# Reading a nanobody interface, one change at a time

The target is an ArsR family transcriptional regulator from the Bacillus cereus group, possibly one domain of it.

Target sequence: MSKNFNINLDKYEQSADILSVLGNSTRLYVVHMLINKGPLNVSELWKTMELPQSTVSQHLLKLKMFKLVSWERKANEIYYRVDDPTVIKVIKTLEL

Starting nanobody, numbered sequentially along the chain: EVQLVESGGGLVQAGGSLRLSCVASGITLKNRFTAWYRQPPGNERDWVATIYRSRTMYADSVKGRFTVSRDNAKNTLYLQMNSLEPEDTATYYCWDEASDIWGQGTLVTVSS

Folding the sequences together gives this model.
Amino acid sequence: MSKNFNINLDKYEQSADILSVLGNSTRLYVVHMLINKGPLNVSELWKTMELPQSTVSQHLLKLKMFKLVSWERKANEIYYRVDDPTVIKVIKTLEL
Amino acid sequence: EVQLVESGGGLVQAGGSLRLSCVASGITLKNRFTAWYRQPPGNERDWVATIYRSRTMYADSVKGRFTVSRDNAKNTLYLQMNSLEPEDTATYYCWDEASDIWGQGTLVTVSS
Repeated sequence: MSKNFNINLDKYEQSADILSVLGNSTRLYVVHMLINKGPLNVSELWKTMELPQSTVSQHLLKLKMFKLVSWERKANEIYYRVDDPTVIKVIKTLEL
Repeated sequence: EVQLVESGGGLVQAGGSLRLSCVASGITLKNRFTAWYRQPPGNERDWVATIYRSRTMYADSVKGRFTVSRDNAKNTLYLQMNSLEPEDTATYYCWDEASDIWGQGTLVTVSS
């Protein structure tokens, strides 16, 4: 029986970061749209969202950093998609 | 009041190196999503590099040549720029995502 009460939260940090990134209305919408209509390039995303391209690009940067989206180059454009089955399940659970 | 102050810019020859600094006040950088951007003369502001905790990402044009880092004790964000090219000429800005505050910028000129 330990006399010290310390909780090691290291195993939760990655998941907490992922949820924090998804905890933004714009990024949540991007992920949902990519799941339902992807793959999409940046132009298709910012025109659909009616946001400046630079704004959409900053949100995509966060999604890429945490691997919530995948991307590939096709004909001088970059297309984004969501491949992670866990992310897809989380988004579908929200019944958006 | 949140402030970001860039420094370390200057004139350097192609192939050279510079280290930019961004000193923050009013916030603690340790757990913040922060980035370097640059604005070439007559062009739009472009993303360069991002750091969050231990994770970094780089624009393709600077990957392998630039390194972003943070010194938590000094509350300072750094950009180490090696193998500089004339195309790297720009005003460099640091940016904090949570506050949406930009620094005033520091000019880097790379001569051929």

Every structure and outcome here is computed by a prediction model, not measured, and real binding may differ.

## 1. Arg32Ser/Tyr52Leu/Met57Glu/Ser99Ala

What happens when four loop residues change together: Arg32Ser in CDR1, Tyr52Leu and Met57Glu in CDR2, and Ser99Ala in CDR3? The set is predicted to impair binding, so the starting design remains the best design so far. Before the change, Tyr52 packs against the target's Phe66, and Met57 against its Lys64 and Met65. Arg32 and Ser99 hold no steady contact. The variant's own contacts can't be placed reliably. Glu57 probably puts a charge where a nonpolar side chain suited Met65 better, though the four effects can't be separated.

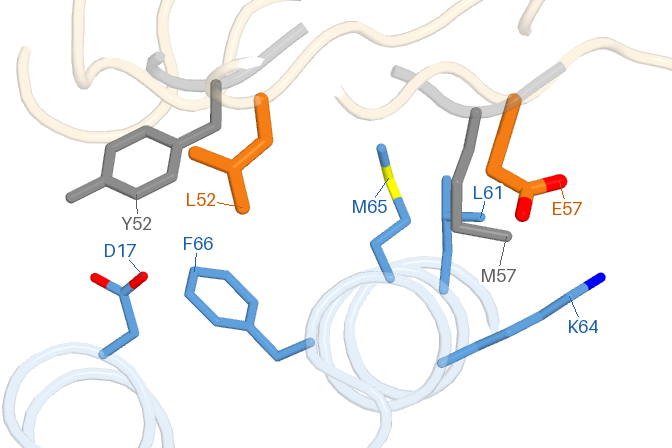
Tyr52Leu and Met57Glu in close-up, with old side chains gray, new ones orange, and the target's Asp17, Leu61, Lys64, Met65 and Phe66 blue. Only one of the repeated predictions is pictured each time, with dashes for its possible hydrogen bonds; the text follows the consensus of the predictions, so the two can differ.

## 2. Phe33Tyr/Arg53Ala

Can CDR1 take Phe33Tyr while CDR2 takes Arg53Ala? This pair scores below the best design so far. Phe33 rests on the target's Lys62 and Met65, while Arg53 forms a salt bridge with its Asp17. Alanine has no charge to offer Asp17, which may explain the predicted loss. The model gives no dependable view of the new contacts, and the pair leaves Tyr33 unjudged.

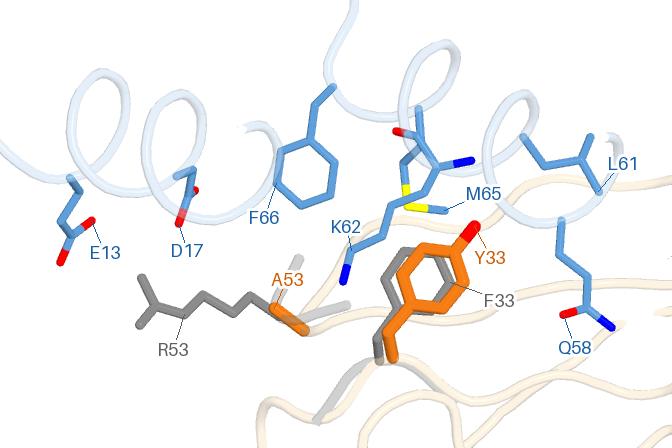
Phe33Tyr and Arg53Ala beside target residues including Glu13, Asp17, Lys62 and Met65.

## 3. Phe33Glu/Thr50Leu/Tyr52Arg/Thr56His

What if both aromatic residues become charged, with Phe33Glu in CDR1 and Tyr52Arg in CDR2, alongside Thr50Leu and Thr56His in CDR2? Binding is predicted to weaken, and the design to beat is unchanged. Phe33 had covered the target's Lys62 and Met65, Tyr52 its Phe66, and Thr50 its Met65, with Thr56 only grazing Met65. None of the replacements is placed with confidence. One likely cost is losing two aromatic surfaces from a partly nonpolar patch, but the round can't apportion blame.

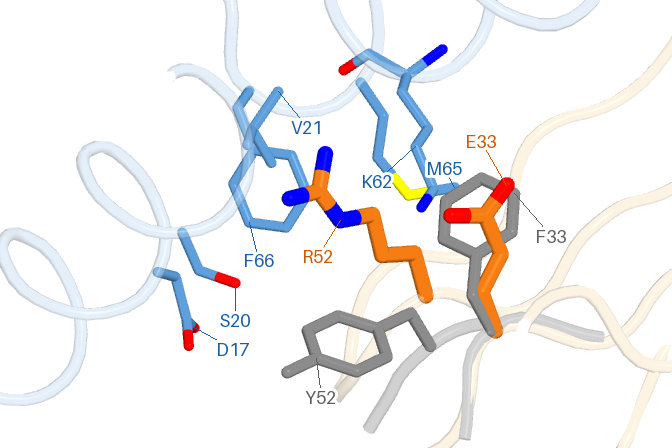
Phe33Glu and Tyr52Arg, laid onto the earlier design's pose, near the target's Asp17, Lys62, Met65 and Phe66.

## 4. Glu97Tyr

Now a single change in CDR3: does Glu97Tyr help by offering a large aromatic ring? It is predicted to weaken binding by a wide margin, and Glu97 stays. That glutamate makes a salt bridge with the target's Lys62. Tyrosine carries no negative charge to answer the lysine, a plausible reason for the drop, although its actual position is uncertain.

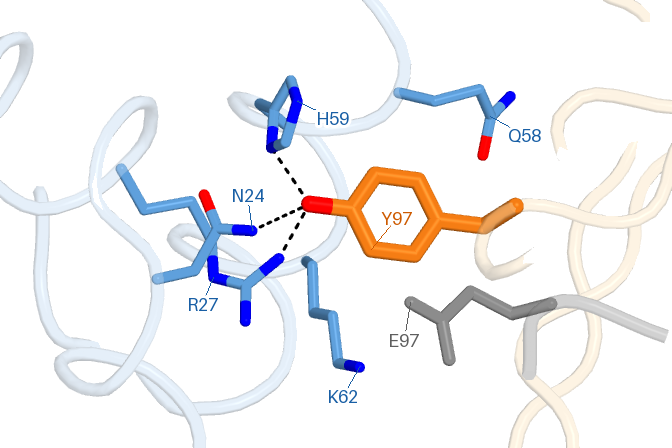
Glu97Tyr beside the target's Asn24, Arg27, Gln58, His59 and Lys62.

## 5. Phe33Leu/Tyr52Asn/Arg55Phe/Thr56Asn

Suppose CDR1 takes Phe33Leu and CDR2 takes Tyr52Asn, Arg55Phe and Thr56Asn. Does moving an aromatic ring to position 55 make up for losing two others? The combination scores far below the best design so far. Originally Phe33 packs on the target's Lys62 and Met65, Tyr52 on Phe66, and Arg55 on both Met65 and Phe66; Thr56 hardly meets Met65. The new arrangement is unresolved. Small, polar Asn52 probably covers Phe66 poorly, but that is only one of four changes.

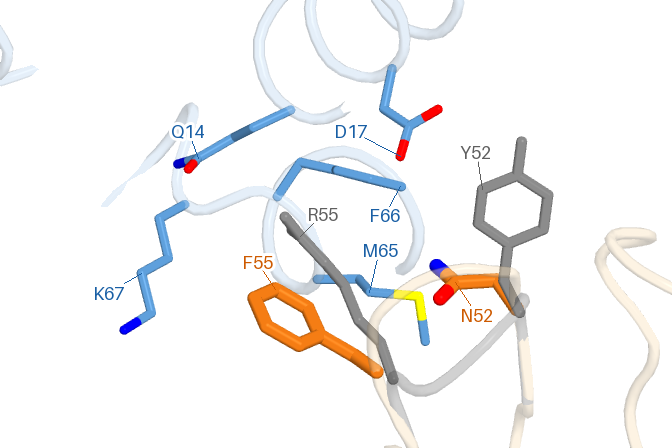
Tyr52Asn and Arg55Phe, laid onto the earlier design's pose, around the target's Asp17, Met65 and Phe66.

## 6. Thr34Leu/Arg55Lys

How much do Thr34Leu in CDR1 and Arg55Lys in CDR2 matter? Hardly at all: the prediction is about level with the best design so far, and neither change is carried forward. Position 34 has no steady target contact before or after. Lys55 still lies against the target's Met65 and Phe66, as Arg55 did, and the nanobody's Phe33 also picks up Leu61. Keeping a long, positively charged side chain at 55 may be why so little shifts.

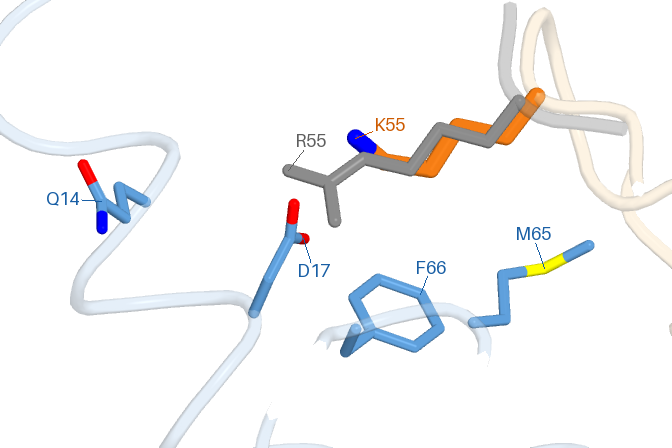
Arg55Lys beside the target's Gln14, Asp17, Met65 and Phe66.

## 7. Phe33Tyr/Arg55Met/Thr56Arg/Asp100Asn

Phe33Tyr returns in CDR1, now joined by Arg55Met and Thr56Arg in CDR2 and Asp100Asn in CDR3. Does the new company matter? This set is predicted to improve binding, and all four changes carry forward. Tyr33 keeps the target's Lys62 and Met65 and adds Phe66. Met55 holds the same two neighbors as Arg55, Met65 and Phe66. Arg56 still only brushes Met65, and Asn100, like Asp100, has no steady contact. Elsewhere, Tyr52 gains a hydrogen bond to Asp17 and packs on it, while Arg53 now packs on Glu13. These added contacts may account for the gain, but no one change can claim it.

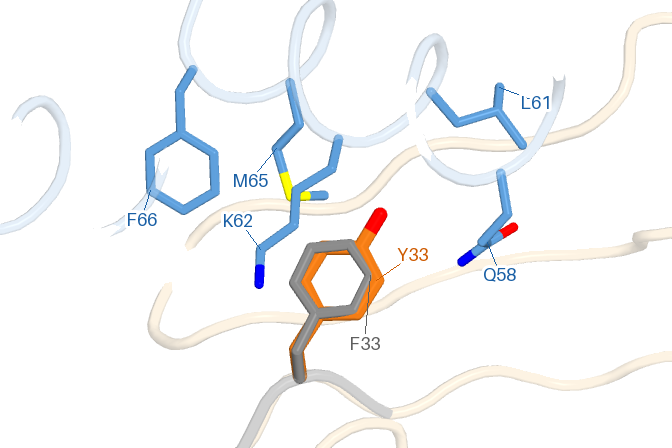
Phe33Tyr with the target's Gln58, Leu61, Lys62, Met65 and Phe66.

## 8. Tyr52Trp

Would a larger aromatic residue do better in CDR2, through Tyr52Trp alone? It is predicted to impair binding severely, so Tyr52 is kept. Tyr52 hydrogen-bonds to the target's Asp17 and packs on both Asp17 and Phe66. Where Trp52 settles is unclear. Aromaticity alone evidently isn't enough in this model; the extra bulk may not fit.

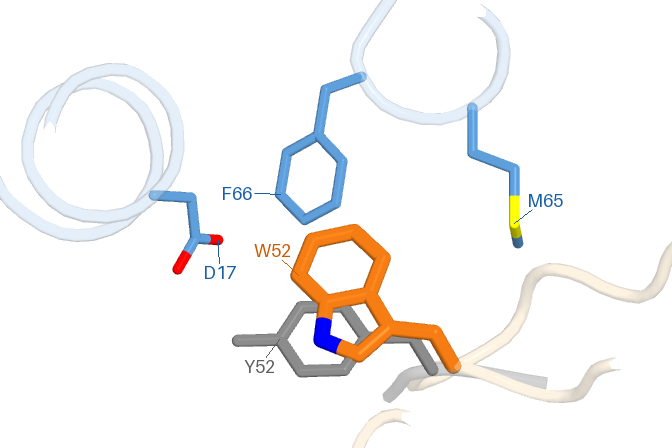
Tyr52Trp beside the target's Asp17, Met65 and Phe66.

## 9. Tyr52Met/Trp95Gln

What if position 52 turns flexible and nonpolar with Tyr52Met, while CDR3 takes Trp95Gln? The pair falls far below the best design so far. It removes the tyrosine that bonds to the target's Asp17 and covers Phe66, along with a tryptophan that packs on Gln58. Neither new side chain has a trustworthy position. Less aromatic surface is a reasonable suspect, with the two contributions still tangled.

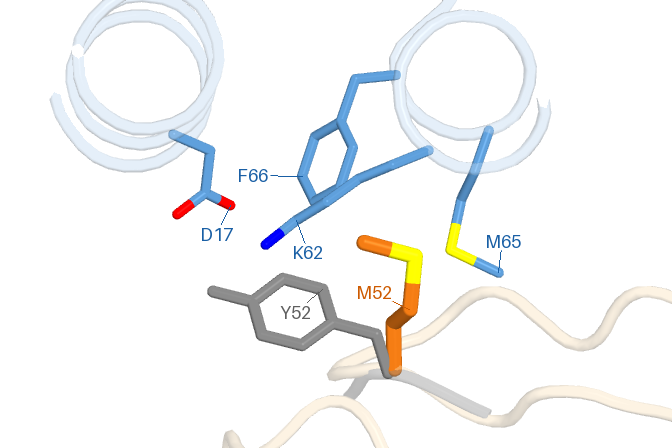
Tyr52Met, laid onto the earlier design's pose, near the target's Asp17, Lys62, Met65 and Phe66.

## 10. Arg56Pro

Arg56, in CDR2, makes only marginal contact with the target's Met65. Is it therefore free to become Arg56Pro? No: the change is predicted to weaken binding greatly, and Arg56 stays. So slight a contact doesn't explain so large a drop. Proline restricts the backbone, so it may disturb the loop that presents the neighboring residues, though the model doesn't show this reliably.

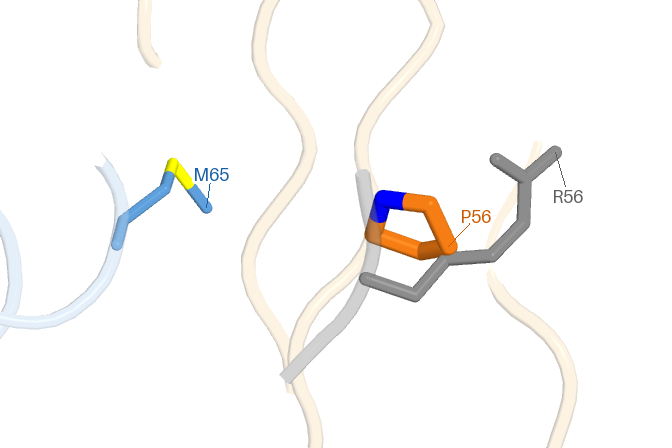
Arg56Pro beside the target's Met65.

## 11. Tyr52Phe/Arg53Gly/Met55Pro/Arg56Tyr

Can CDR2 absorb four changes at once: Tyr52Phe, Arg53Gly, Met55Pro and Arg56Tyr? Predicted binding drops sharply, and none is kept. Tyr52 had engaged the target's Asp17 and Phe66, Arg53 had salt bridges with Glu13 and Asp17, and Met55 lay on Met65 and Phe66; Arg56 contributed little direct contact. The replacements' contacts remain unknown. Gly53 has no charge for the two acidic residues, one probable cost among several.

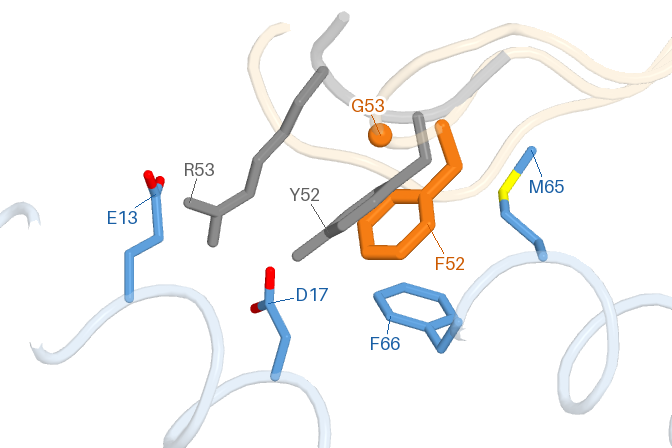
Tyr52Phe and Arg53Gly, laid onto the earlier design's pose, near the target's Glu13, Asp17, Met65 and Phe66.

## 12. Thr50Asn

Does a modest swap between polar residues, Thr50Asn in CDR2, register at all? It does: the change scores above the best design so far and is carried forward. Yet both Thr50 and Asn50 pack on the target's Met65, so the listed contacts don't explain the predicted gain. Because this change stands alone, the credit is its own even though the cause is unclear.

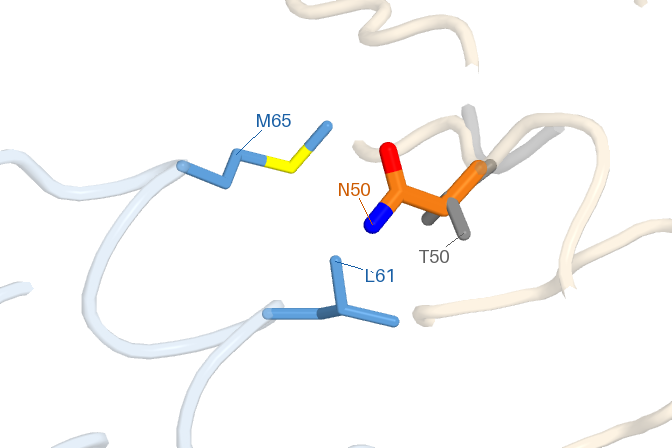
Thr50Asn beside the target's Leu61 and Met65.

## 13. Tyr33Phe/Asn50Thr/Tyr52Phe/Met55Lys

How much do two tyrosine hydroxyls matter? Tyr33Phe in CDR1 and Tyr52Phe in CDR2 remove them, while Asn50Thr and Met55Lys also alter CDR2. The set is predicted to impair binding strongly, and is set aside. Tyr33's side chain had bonded to the backbone of the target's Lys62 and packed on Lys62 and Met65; Phe33 keeps only the Lys62 packing. Phe52 still covers Phe66 but loses Asp17. Thr50 stays on Met65, and Lys55 on Met65 and Phe66. Packing by Arg53 on Glu13, Met57 on Leu61 and Glu97 on Lys62 also disappears. Lost polarity at the two rings is a likely contributor.

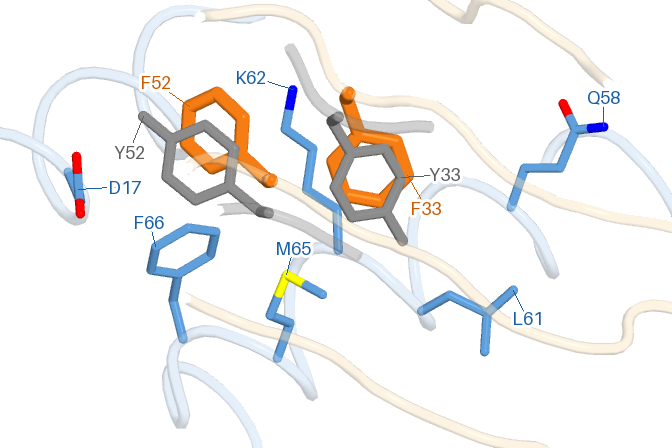
Tyr33Phe and Tyr52Phe with target residues including Asp17, Lys62, Met65 and Phe66.

## 14. Asn50Asp

Asparagine and aspartate are close in size, so is Asn50Asp in CDR2 a harmless change? Far from it: predicted binding is much weaker, and Asn50 remains. Asn50 packs on the target's Met65. The main difference is a negative charge, which probably sits badly beside a nonpolar methionine, although Asp50's placement is uncertain.

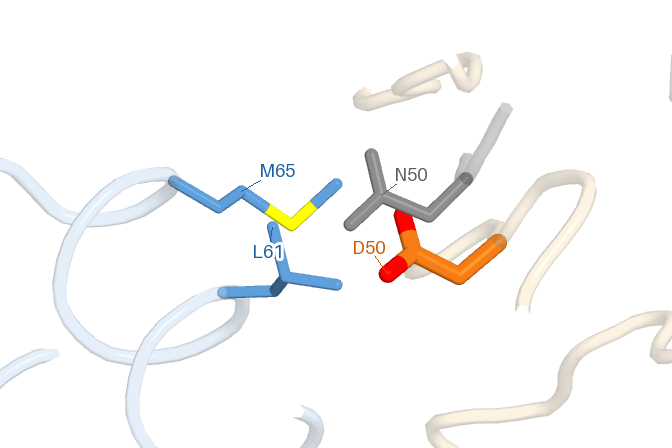
Asn50Asp beside the target's Leu61 and Met65.

## 15. Tyr33Ala/Tyr52Asp

What remains if both tyrosines go, through Tyr33Ala in CDR1 and Tyr52Asp in CDR2? Very little of the predicted advantage: the pair scores far below the best design so far. Tyr33 had served the target's Lys62 and Met65, and Tyr52 its Asp17 and Phe66. Asp52 would bring negative charge toward Asp17, a likely repulsion, but the new contacts are unresolved and the effects shared.

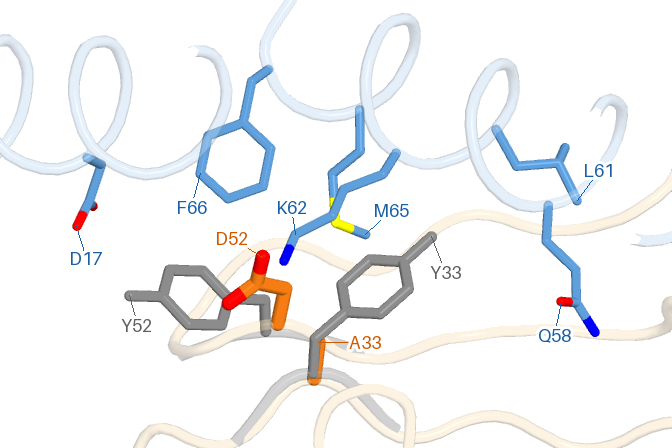
Tyr33Ala and Tyr52Asp, laid onto the earlier design's pose, near the target's Asp17, Lys62, Met65 and Phe66.

## 16. Tyr33Phe/Asn50Thr/Met55Lys/Arg56Thr

Here Tyr52 is left alone while Tyr33Phe changes CDR1 and Asn50Thr, Met55Lys and Arg56Thr change CDR2. Is an intact Tyr52 enough? Binding is predicted to weaken greatly, and the best design so far stands. Phe33 packs on the target's Leu61, Lys62 and Met65, but the hydrogen bond to Lys62's backbone is gone. Thr50 keeps Met65, Lys55 loses Phe66, and Thr56 barely reaches Met65. Even unchanged, Tyr52 trades its Asp17 contacts for Met65, and Arg53 no longer packs on Glu13. The loss of polar contacts may matter, with no single change to blame.

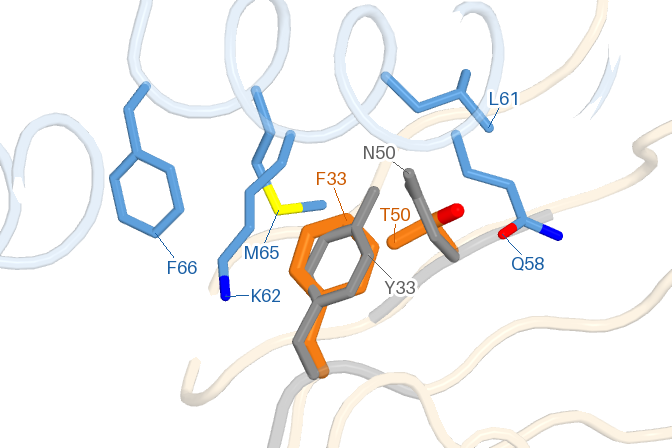
Tyr33Phe and Asn50Thr beside the target's Gln58, Leu61, Lys62, Met65 and Phe66.

## 17. Glu97Tyr

Does Glu97Tyr in CDR3 fare differently now that the surrounding interface has changed? It doesn't: predicted binding again falls far, and Glu97 is retained. The glutamate now has salt bridges with both the target's Arg27 and Lys62, and packs on Lys62. Tyrosine can't supply the opposite charge for either, which probably explains the drop, even without a reliable new pose.

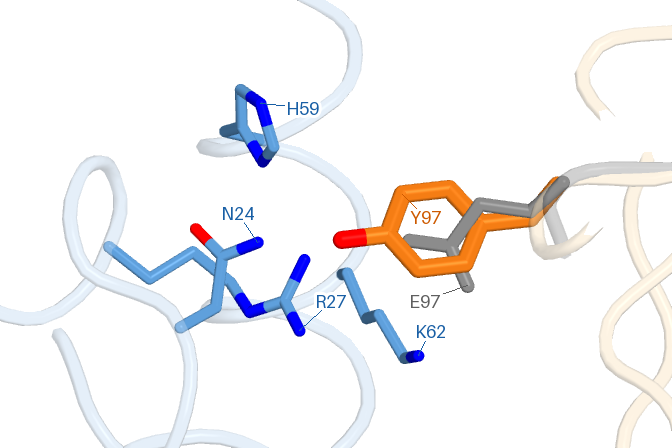
Glu97Tyr, laid onto the earlier design's pose, near the target's Asn24, Arg27, His59 and Lys62.

## 18. Arg53Lys/Ser54Glu

Can one positive residue replace another in CDR2, with Arg53Lys, while its neighbor takes Ser54Glu? The pair is predicted to strengthen binding, and both changes carry forward. Lys53 keeps the salt bridges with the target's Glu13 and Asp17, though it no longer packs on Glu13. Position 54 has no steady contact either way. Preserved charge explains why Lys53 is tolerated, but not why the pair improves.

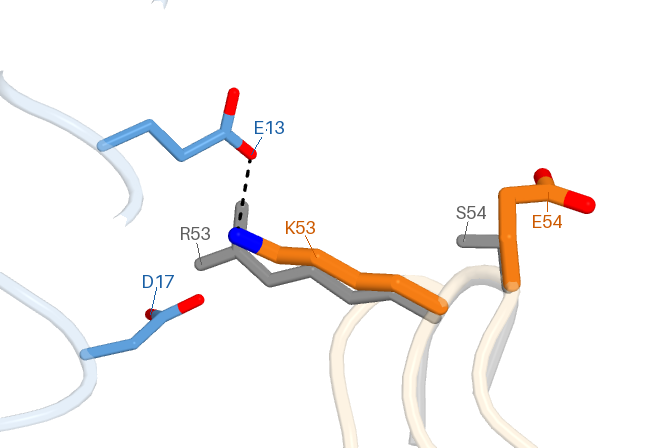
Arg53Lys and Ser54Glu beside the target's Glu13 and Asp17.

## 19. Tyr33Trp/Asn50Thr/Tyr52Asn/Met57Gln

Would a bigger ring in CDR1, Tyr33Trp, offset Asn50Thr, Tyr52Asn and Met57Gln in CDR2? The group is predicted to impair binding severely, and none is adopted. Tyr33 packs on the target's Lys62 and Met65, Asn50 on Met65, and Met57 on Leu61, Lys64 and Met65, while Tyr52 holds Asp17 and Phe66. The replacements lack a clear pose. Losing Tyr52's aromatic surface is one probable cost among four changes.

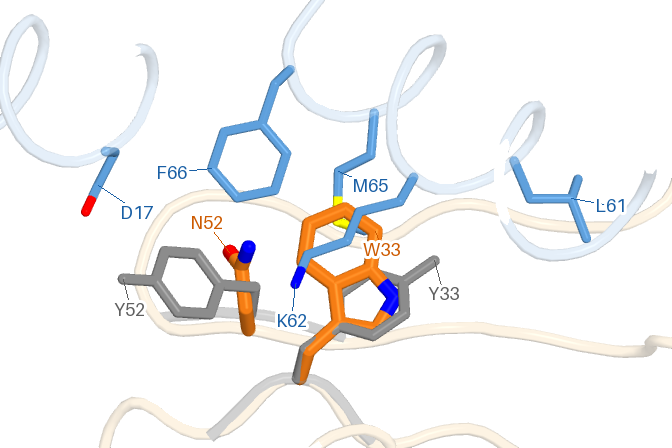
Tyr33Trp and Tyr52Asn, laid onto the earlier design's pose, near the target's Asp17, Lys62, Met65 and Phe66.

## What this target wants from a binder

The best design overall is the one from round 18. It differs from the start by Phe33Tyr, Thr50Asn, Arg53Lys, Ser54Glu, Arg55Met, Thr56Arg and Asp100Asn, and is predicted to bind far better, with moderate confidence in its interface.

Final nanobody: EVQLVESGGGLVQAGGSLRLSCVASGITLKNRYTAWYRQPPGNERDWVANIYKEMRMYADSVKGRFTVSRDNAKNTLYLQMNSLEPEDTATYYCWDEASNIWGQGTLVTVSS

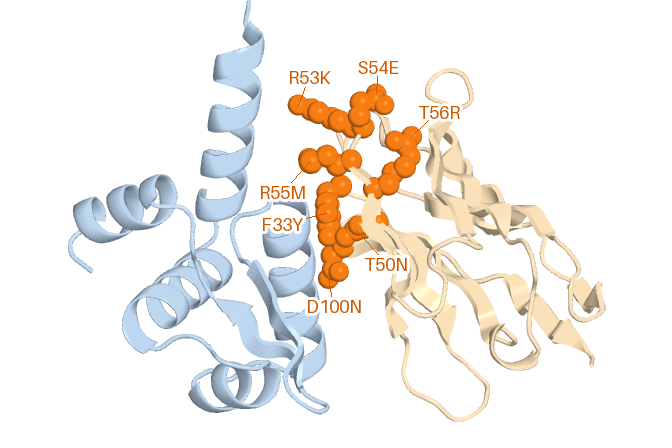
The whole final complex, with the target pale blue, the nanobody pale orange, and side chains that differ from the start shown as orange spheres.

The predictions favor complementary charge at two places. Position 97 should be acidic, facing the target's Arg27 and Lys62; tyrosine fails there alone, twice. Position 53 should be positive, facing Glu13 and Asp17, though its evidence comes only from combined changes.

Between these lies a mixed surface. Tyrosine is favored at 52, where it meets Asp17 and Phe66: tryptophan fails alone, and every other substitute fails in company. Tyrosine at 33, on Lys62 and Met65, belongs to the best design, but its own share is never isolated. At 50, asparagine beats threonine and aspartate is best avoided. Methionine at 55 and 57 suits Met65 and its neighbors, with less certainty because those changes always came in groups. Proline at 56 is one to avoid.

Trp95 packs on Gln58, and its only replacement came within a losing pair. Tyr37, Trp47 and Asp60, which meet Gln58, Leu61 and Arg73, were never varied, so their importance remains a reasonable guess.